Side-chain changes in a nanobody against glutaredoxin

A tyrosine on a strand of glutaredoxin marked the target site, with aspartates nearby and a helix alongside.

Target sequence: MFRIYGKEGCGSCQKLIMVMELLGKEYDYLILGDDFTEDEFEEKFPNKTLLPQVEYDGKYIGNGNETVQYLKEHRIF

Starting nanobody: QVQLQESGGGLVQPGGSLRLSCAASGTIFINNGMGWYRQAPGKERELVASIYSSGRTKYAESVEGRFTISRDNVKNTLYLQMNSLKPEDTAMYYCRDRPYYSWGQGTQVTVSS

A model of the two together, with the target as the first chain:
């Protein structure tokens, strides 16, 4: 299960969501303030300042661009 | 995009119950997450309950144990069962398609003796 940590007003978050939808990938979308706090984000993703941040089955994948690359490398296209 | 239509609001006494519905229509990618929000007069809109594509749910502290979010994927309908209603629950309630930030028109819930 992909988990996407994003926020409202995040262009990169929306781009990733559109890619996931196009590829038919299942994901949970978590929103800063609604689903997690800034402190929880820093604890979970130390030294990461960009959104979105993505994990798959609890394992870190990367930010939005890194996740798109991950999907390409695993022959998702 | 999804068109969202809330219903089921009304006037109810403290301690009463209501069930809100949110009918989704239009082109739909099946359920990447939905939520109920509310906005009381003079306050910011706040998250009340979420349901994720995985089926996980999350509730605001103020409603936990009293409200239950659910969905029917066959009917494309989101529900909010509200029990033990309090005057503080008085607000306009909105459903939302969380990944795309789409909003419905809202349904008014008024809890008053």
């Amino acid at each position: 299960m992909f988990r996407i940590y994003g926020k409202e007003g995040c262009g990169s978050c929306q781009k990733l969501i559109m890619v996931m939808e196009l590829l038919g990938k299942e994901y949970d979308y978590l929103i800063l303030g609604d689903d997690f706090t800034e402190d929880e984000f820093e604890e979970k993703f130390p030294n990461k300042t960009l959104l979105p941040q993505v994990e798959y089955d609890g394992k870190y994948i990367g930010n939005g661009n890194e996740t798109v690359q991950y999907l390409k490398e695993h022959r998702i296209f | 995009q999804v068109q969202l239509q809330e219903s089921g609001g009304g006037l109810v006494q403290p301690g009463g119950s209501l069930r809100l519905s949110c009918a989704a229509s239009g082109t739909i990618f099946i359920n990447n997450g939905m939520g109920w929000y509310r906005q009381a007069p003079g306050k910011e809109r706040e998250l009340v309950a979420s349901i994720y594509s995985s089926g996980r749910t999350k509730y605001a502290e103020s409603v936990e144990g009293r409200f239950t979010i659910s969905r029917d994927n066959v009917k494309n309908t989101l529900y909010l069962q509200m029990n033990s209603l309090k005057p503080e629950d008085t607000a306009m309630y909105y459903c939302r398609d969380r990944p795309y930030y789409s909003w419905g028109q809202g349904t008014q819930v008024t809890v008053s003796s």

Every structure and outcome here was computed, and none was confirmed by experiment. Numbering is sequential along each chain and follows no antibody scheme.

At the start, the binder's Y101, in CDR3, lay against that tyrosine, target Y29, while binder R96 and R98 formed salt bridges with target E8 and D35. CDR2 met target D28 and D35, CDR1 reached target E21 on the helix, and framework residues Y37 and L47 met target D34. Each variant was made from the best binder so far, the reference, and compared with it.

Predicted binding after R96E, R98E and Y101H, all in CDR3, was worse than that of the reference. The variant could not be placed reliably on the target. The arginines had paired with target E8 and D35, so glutamates probably turned attraction into repulsion, although the loss of the binder's tyrosine could also have contributed.

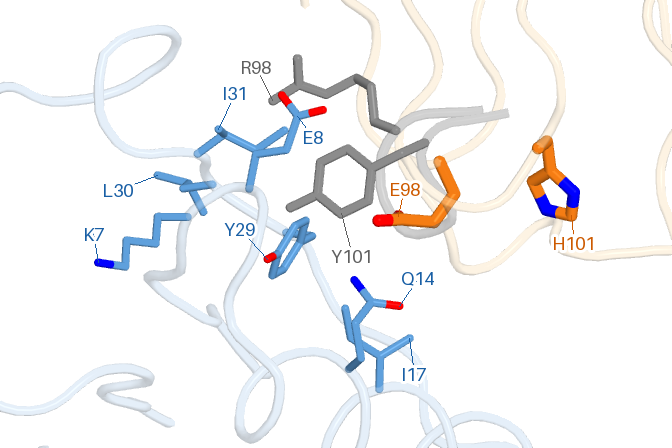
Y101H and R98E laid onto the earlier pose, with old side chains gray, new ones orange and target residues, including E8, Y29 and I31, blue. Each close-up shows one of several predicted models, with close polar atoms joined by dashes; a bond that most other predictions lack is treated as absent in the text.

F29R, in CDR1, yielded a binder predicted to be about equivalent to the reference, and it was not kept. The phenylalanine had rested against target E21, but arginine found no lasting partner despite its complementary charge. Binder Y100 gained a hydrogen bond to target E21 while binder S53 lost its backbone bond to target D28, perhaps an even trade.

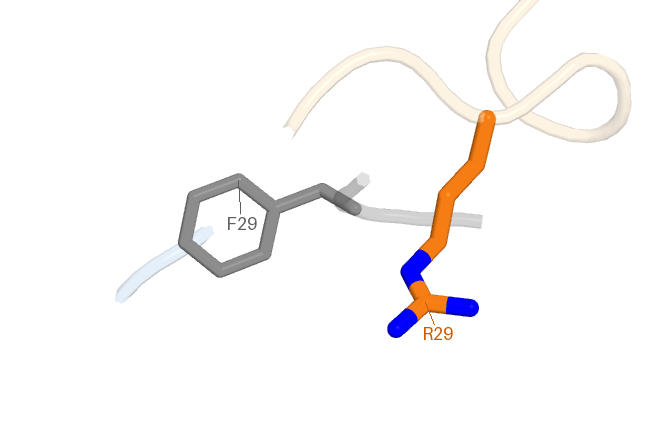
F29R, with the old binder laid onto the new pose and no target residue close enough to draw.

Modelling placed Y52A, R98T and Y101F together below the reference, with no dependable pose. In CDR2, Y52 had lain against target D28 and hydrogen-bonded to D35. In CDR3, R98 had also paired with target D35, and Y101 had hydrogen-bonded to target Y29 and the K7 backbone. Each replacement removed a group suited to those polar contacts, so none could be singled out.

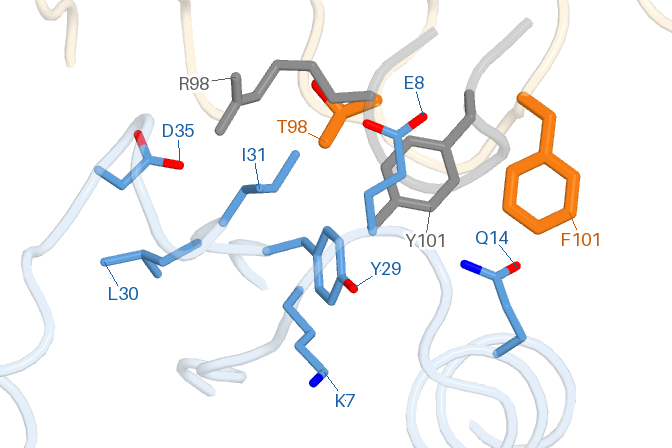
Y101F and R98T laid onto the earlier pose, near target K7, Y29, I31 and D35.

Computed binding after P99V, in CDR3, was on par with that of the reference. The proline had touched target I17 and made a backbone hydrogen bond to target Q14, both on the helix. The variant's placement was too uncertain to say what valine did instead, and the starting design remained the reference.

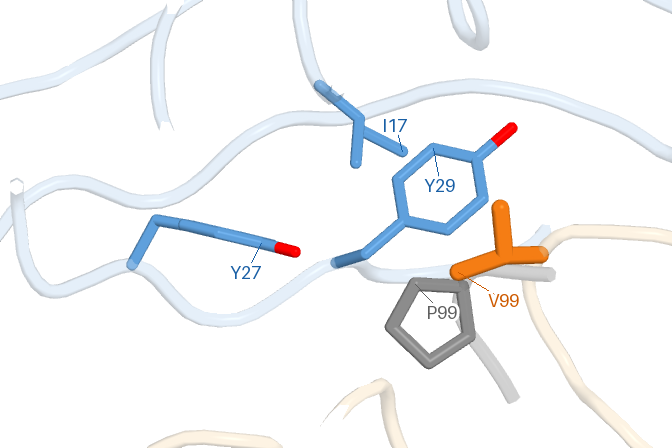
P99V beside target I17, Y27 and Y29.

S53A in CDR2 with Y100L in CDR3 yielded a tighter predicted binder, which became the reference. Alanine kept the backbone hydrogen bond to target D28 but gave up serine's other bonds, to D28 and the target Y27 backbone. Leucine did not hold the tyrosine's contact with target I17, which binder F29 now met. These contacts, mostly losses, did not readily explain the gain, and neither change was tested alone.

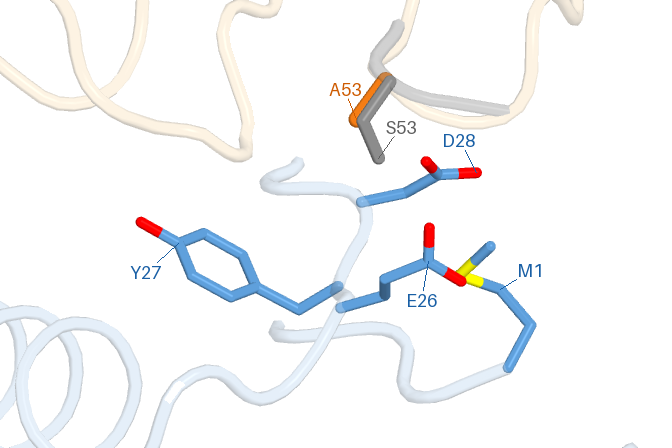
S53A beside target M1, E26, Y27 and D28.

P99V, tried on this new background, was placed above the reference by the prediction and carried forward. Here proline had only grazed the target, whereas valine settled against target I17 and Y29, and binder R98 gained a salt bridge to target D34. A small branched hydrophobe plausibly suited the surface between helix and strand, though its earlier neutral result suggested that the benefit depended on the rest of the binder.

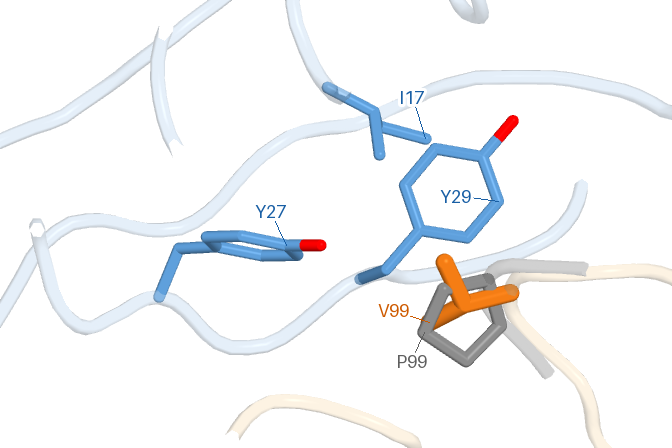
P99V with target I17, Y27 and Y29.

Predicted binding after G33T, in CDR1, was worse than that of the reference. Glycine had made no stable contact, and threonine merely brushed target Y29. With the loop as it then stood, the side chain may have restricted the backbone without finding a partner for its hydroxyl.

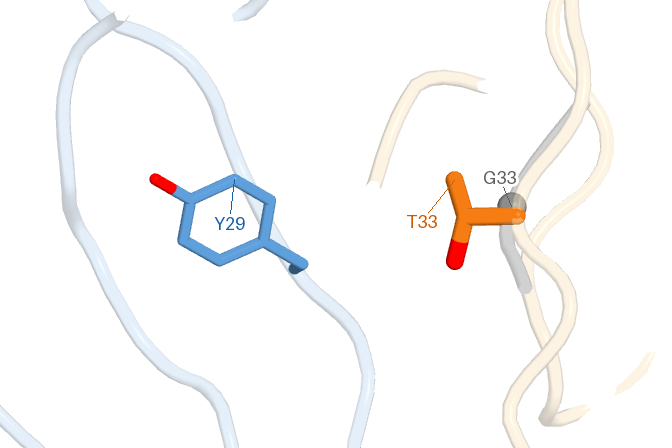
G33T beside target Y29.

I30S and N32H in CDR1, with R98K in CDR3, yielded a binder expected to hold more tightly, and all were kept. Serine lost isoleucine's faint contact with target E21, while histidine lightly touched target E21 and Y27, where asparagine had by then lacked a steady partner. Lysine preserved the packing against target I31 and the bridge to D35, but not the bridge to D34. Elsewhere, binder S54 gained contact with target M1, binder F29 left target M18 and E21, and binder N31 left target E26. CDR1 seemed to have resettled, but the source of the gain was unclear.

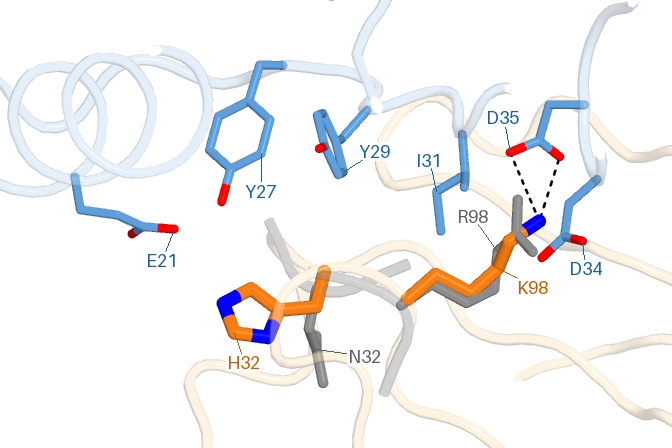
R98K and N32H with target E21, Y27, I31, D34 and D35.

Modelling put N31D, in CDR1, level with the reference, which stood. Asparagine had hydrogen-bonded to target E21 and the K25 backbone and leaned on target Y27; aspartate only skimmed Y27. Binder H32 picked up a hydrogen bond to target E21, which may have compensated.

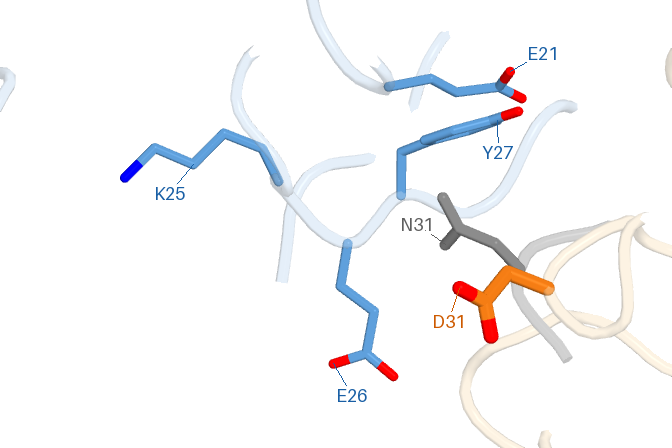
N31D beside target E21, K25, E26 and Y27.

After H32E in CDR1 and Y101N in CDR3, computed binding was far worse than that of the reference. Glutamate lost histidine's light contacts and brought a negative charge toward target E21. The tyrosine had covered target E8, Y29 and I31 as well as making hydrogen bonds, whereas asparagine scarcely reached E8. Binder V99 also came off target Y29, although binder K58 gained contact with target D35. Losing the tyrosine looked the likelier cause, but the changes were not separated.

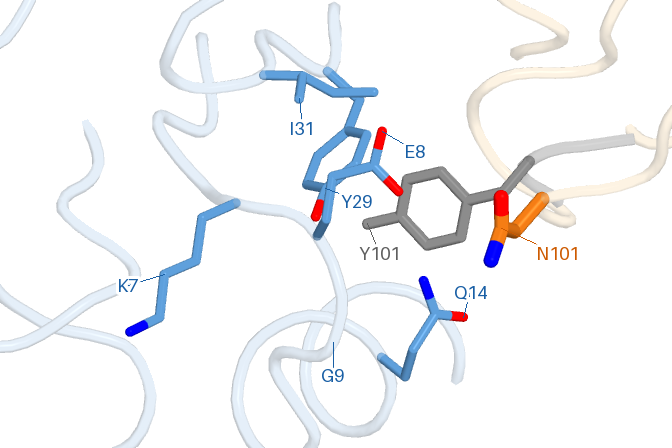
Y101N among target K7, E8, Q14, Y29 and I31.

N31S yielded a binder modelled as equivalent to the reference and was not adopted. Like aspartate, serine gave up the hydrogen bonds to target E21 and K25 and kept only a glancing contact with Y27, and again binder H32 bonded to target E21. The asparagine's contacts therefore seemed replaceable.

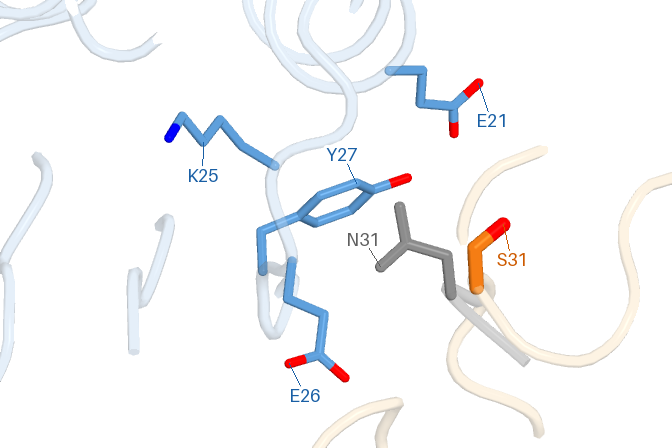
N31S beside target E21, K25, E26 and Y27.

The prediction placed S54F with R56L, both in CDR2, far below the reference. Phenylalanine lay against target M1, E26 and Y27, but serine's backbone and side-chain hydrogen bonds to target D28 were gone. Leucine removed a positive charge close to target R3 and made little contact itself. Relieving that repulsion should have helped, so the lost bonds to D28 were the more plausible cause, though neither change was isolated.

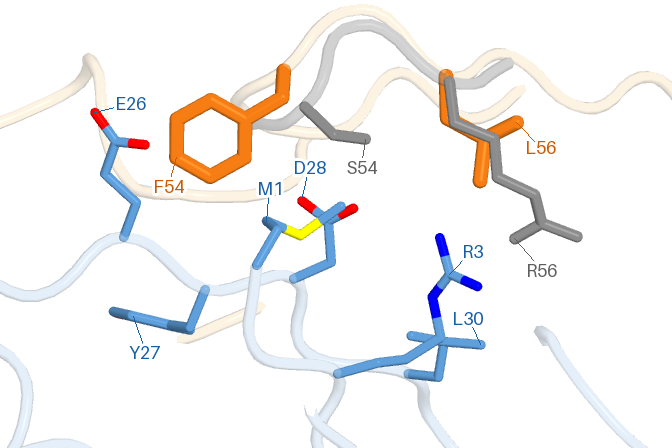
S54F and R56L with target M1, R3, E26, Y27 and D28.

Expected binding after S50P and Y52H in CDR2, with K98I in CDR3, was far worse than that of the reference, and no trustworthy pose emerged. The old residues had converged on target D35: serine marginally, tyrosine through packing and a hydrogen bond, and lysine through a salt bridge. The changes probably dismantled the surroundings of that carboxylate, and proline may also have distorted the binder's backbone.

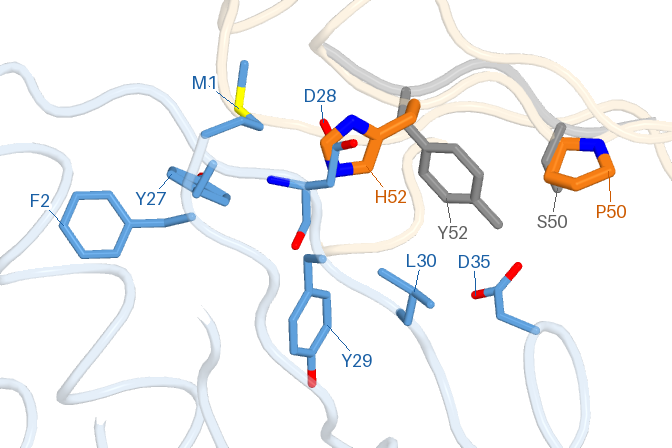
Y52H and S50P laid onto the earlier pose, near target D28, Y29, L30 and D35.

K98W alone yielded a far looser predicted binder, whose position on the target was unresolved. Lysine had offered an aliphatic stem to target I31 and a charged tip to D35. Tryptophan could supply no such charge and may have been too bulky, in keeping with the poorer results of the combinations that put glutamate, threonine or isoleucine here.

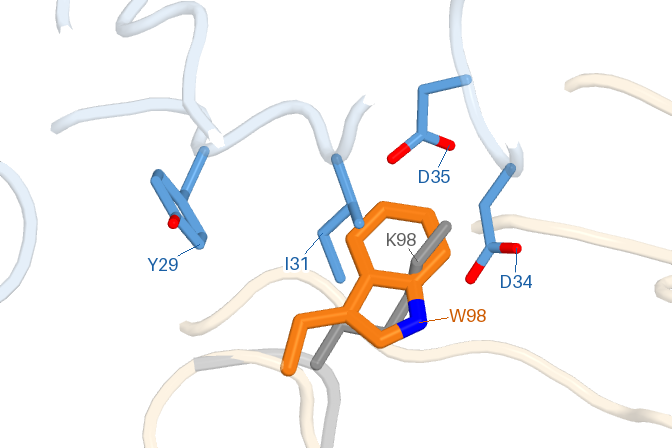
K98W laid onto the earlier pose, near target Y29, I31, D34 and D35.

Modelling of G33T on the current background placed it above the reference, and it was kept. Where glycine had lacked a partner, threonine now hydrogen-bonded to the backbone of target Y29. Binder Y52 extended its packing to target Y29 and L30, and binder K58 exchanged a bond to the target D35 backbone for packing on that residue. Only I30S, N32H and R98K distinguished this variant from the earlier, unfavorable G33T, so together they presumably let the hydroxyl reach the strand.

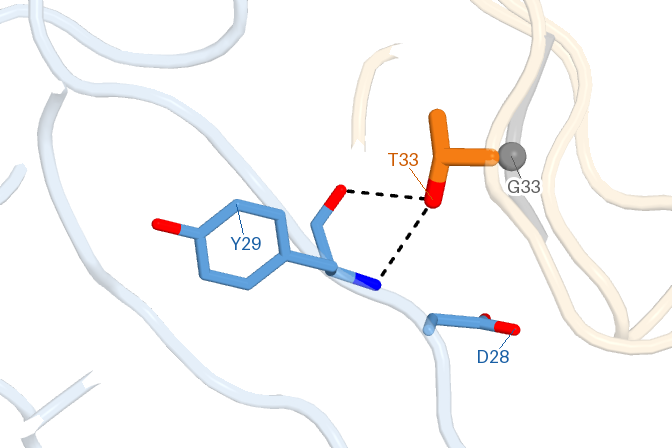
G33T beside target D28 and Y29.

Predicted binding after Y52K in CDR2 and Y101W in CDR3 was far worse than that of the reference, with no reliable arrangement of the complex. Binder Y52 had spread across target D28, Y29, L30 and D35, and lysine, though complementary to the acids, lacked its flat ring. Tryptophan kept an aromatic surface at binder position 101, but was larger and had no hydroxyl. Either change might have been responsible.

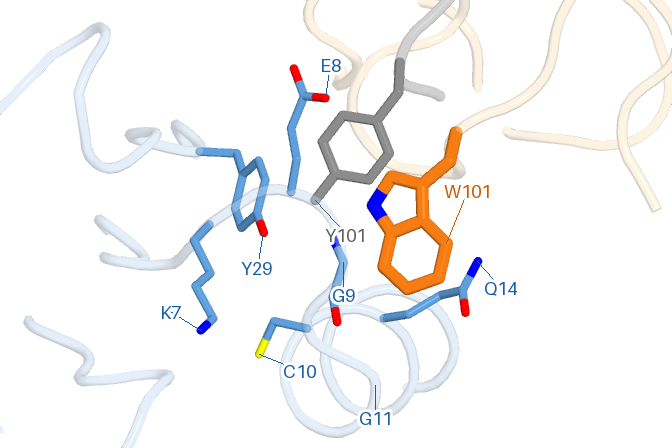
Y101W among target K7, E8, C10, Q14 and Y29.

T33V, in CDR1, yielded a binder computed to be far looser than the reference. Valine still rested against target Y29, but the hydrogen bond to its backbone disappeared. Binder S50 lost a hydrogen bond to target D35, and the salt bridge to target D34 passed from binder R96 to K98. Because valine has nearly the shape of threonine, the result pointed to the hydroxyl as the important feature.

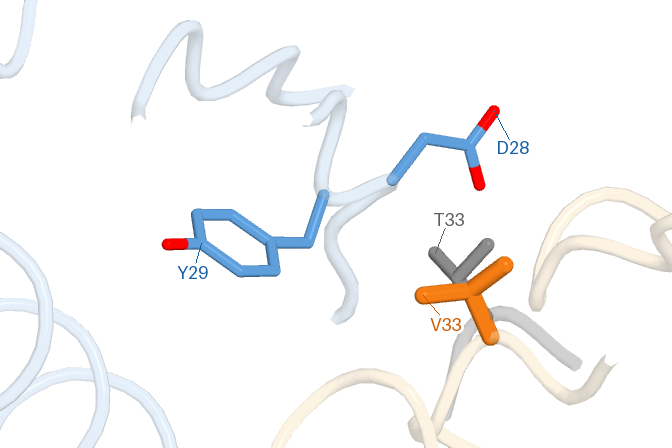
T33V beside target D28 and Y29.

The prediction put V99F with Y101W, both in CDR3, far below the reference and gave no convincing pose. Valine had fitted against target I17, Y27 and Y29, while tyrosine had hydrogen-bonded to target Q14, Y29 and the K7 backbone. Enlarging both may have crowded the loop off the target. Y101W had now appeared in two large losses, though never alone.

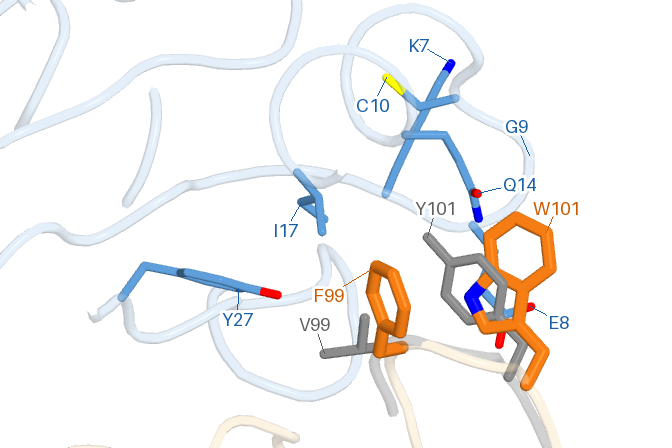
Y101W and V99F with target K7, E8, Q14, I17 and Y27.

The best design overall carried I30S, N32H, G33T, S53A, R98K, P99V and Y100L. It was predicted to bind far better than the starting nanobody, with a confidently modelled interface.

Final sequence: QVQLQESGGGLVQPGGSLRLSCAASGTIFSNHTMGWYRQAPGKERELVASIYASGRTKYAESVEGRFTISRDNVKNTLYLQMNSLKPEDTAMYYCRDKVLYSWGQGTQVTVSS

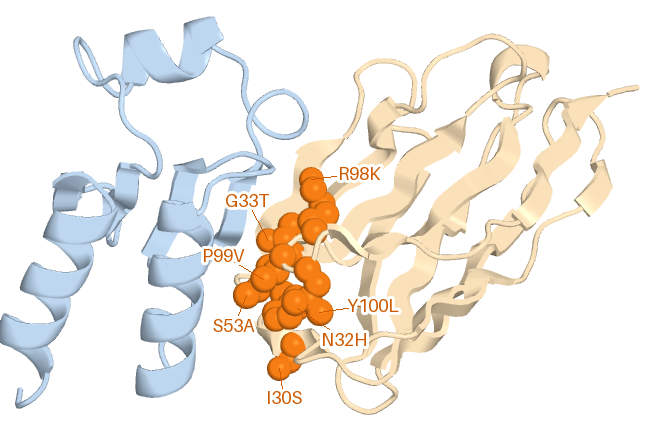
The whole final complex, with the target pale blue, the binder pale orange and the side chains that differ from the start as orange spheres.

Taken together, the predictions favored a binder that combined close packing around target Y29 with hydrogen bonds along its strand and partners for the nearby acids. Single changes gave the clearest support to threonine at binder position 33, bonding to the target Y29 backbone, to valine at 99, against target I17, Y27 and Y29, and to a long, positive side chain at 98, reaching over target I31 to D35. The threonine and valine helped only after other changes were in place, so an early neutral or poor result did not settle their worth.

Contacts and combined changes further favored tyrosines at binder positions 52 and 101, serine at 54 facing target D28, and arginine at 96 facing target E8 and D34. Binder positions 29 and 31 tolerated the replacements tried. The predictions argued against acidic residues at binder positions 96 and 98, against removing the hydroxyl at 33 or the charge at 98, and, less directly, against replacing either tyrosine or putting large rings at 54 and 99.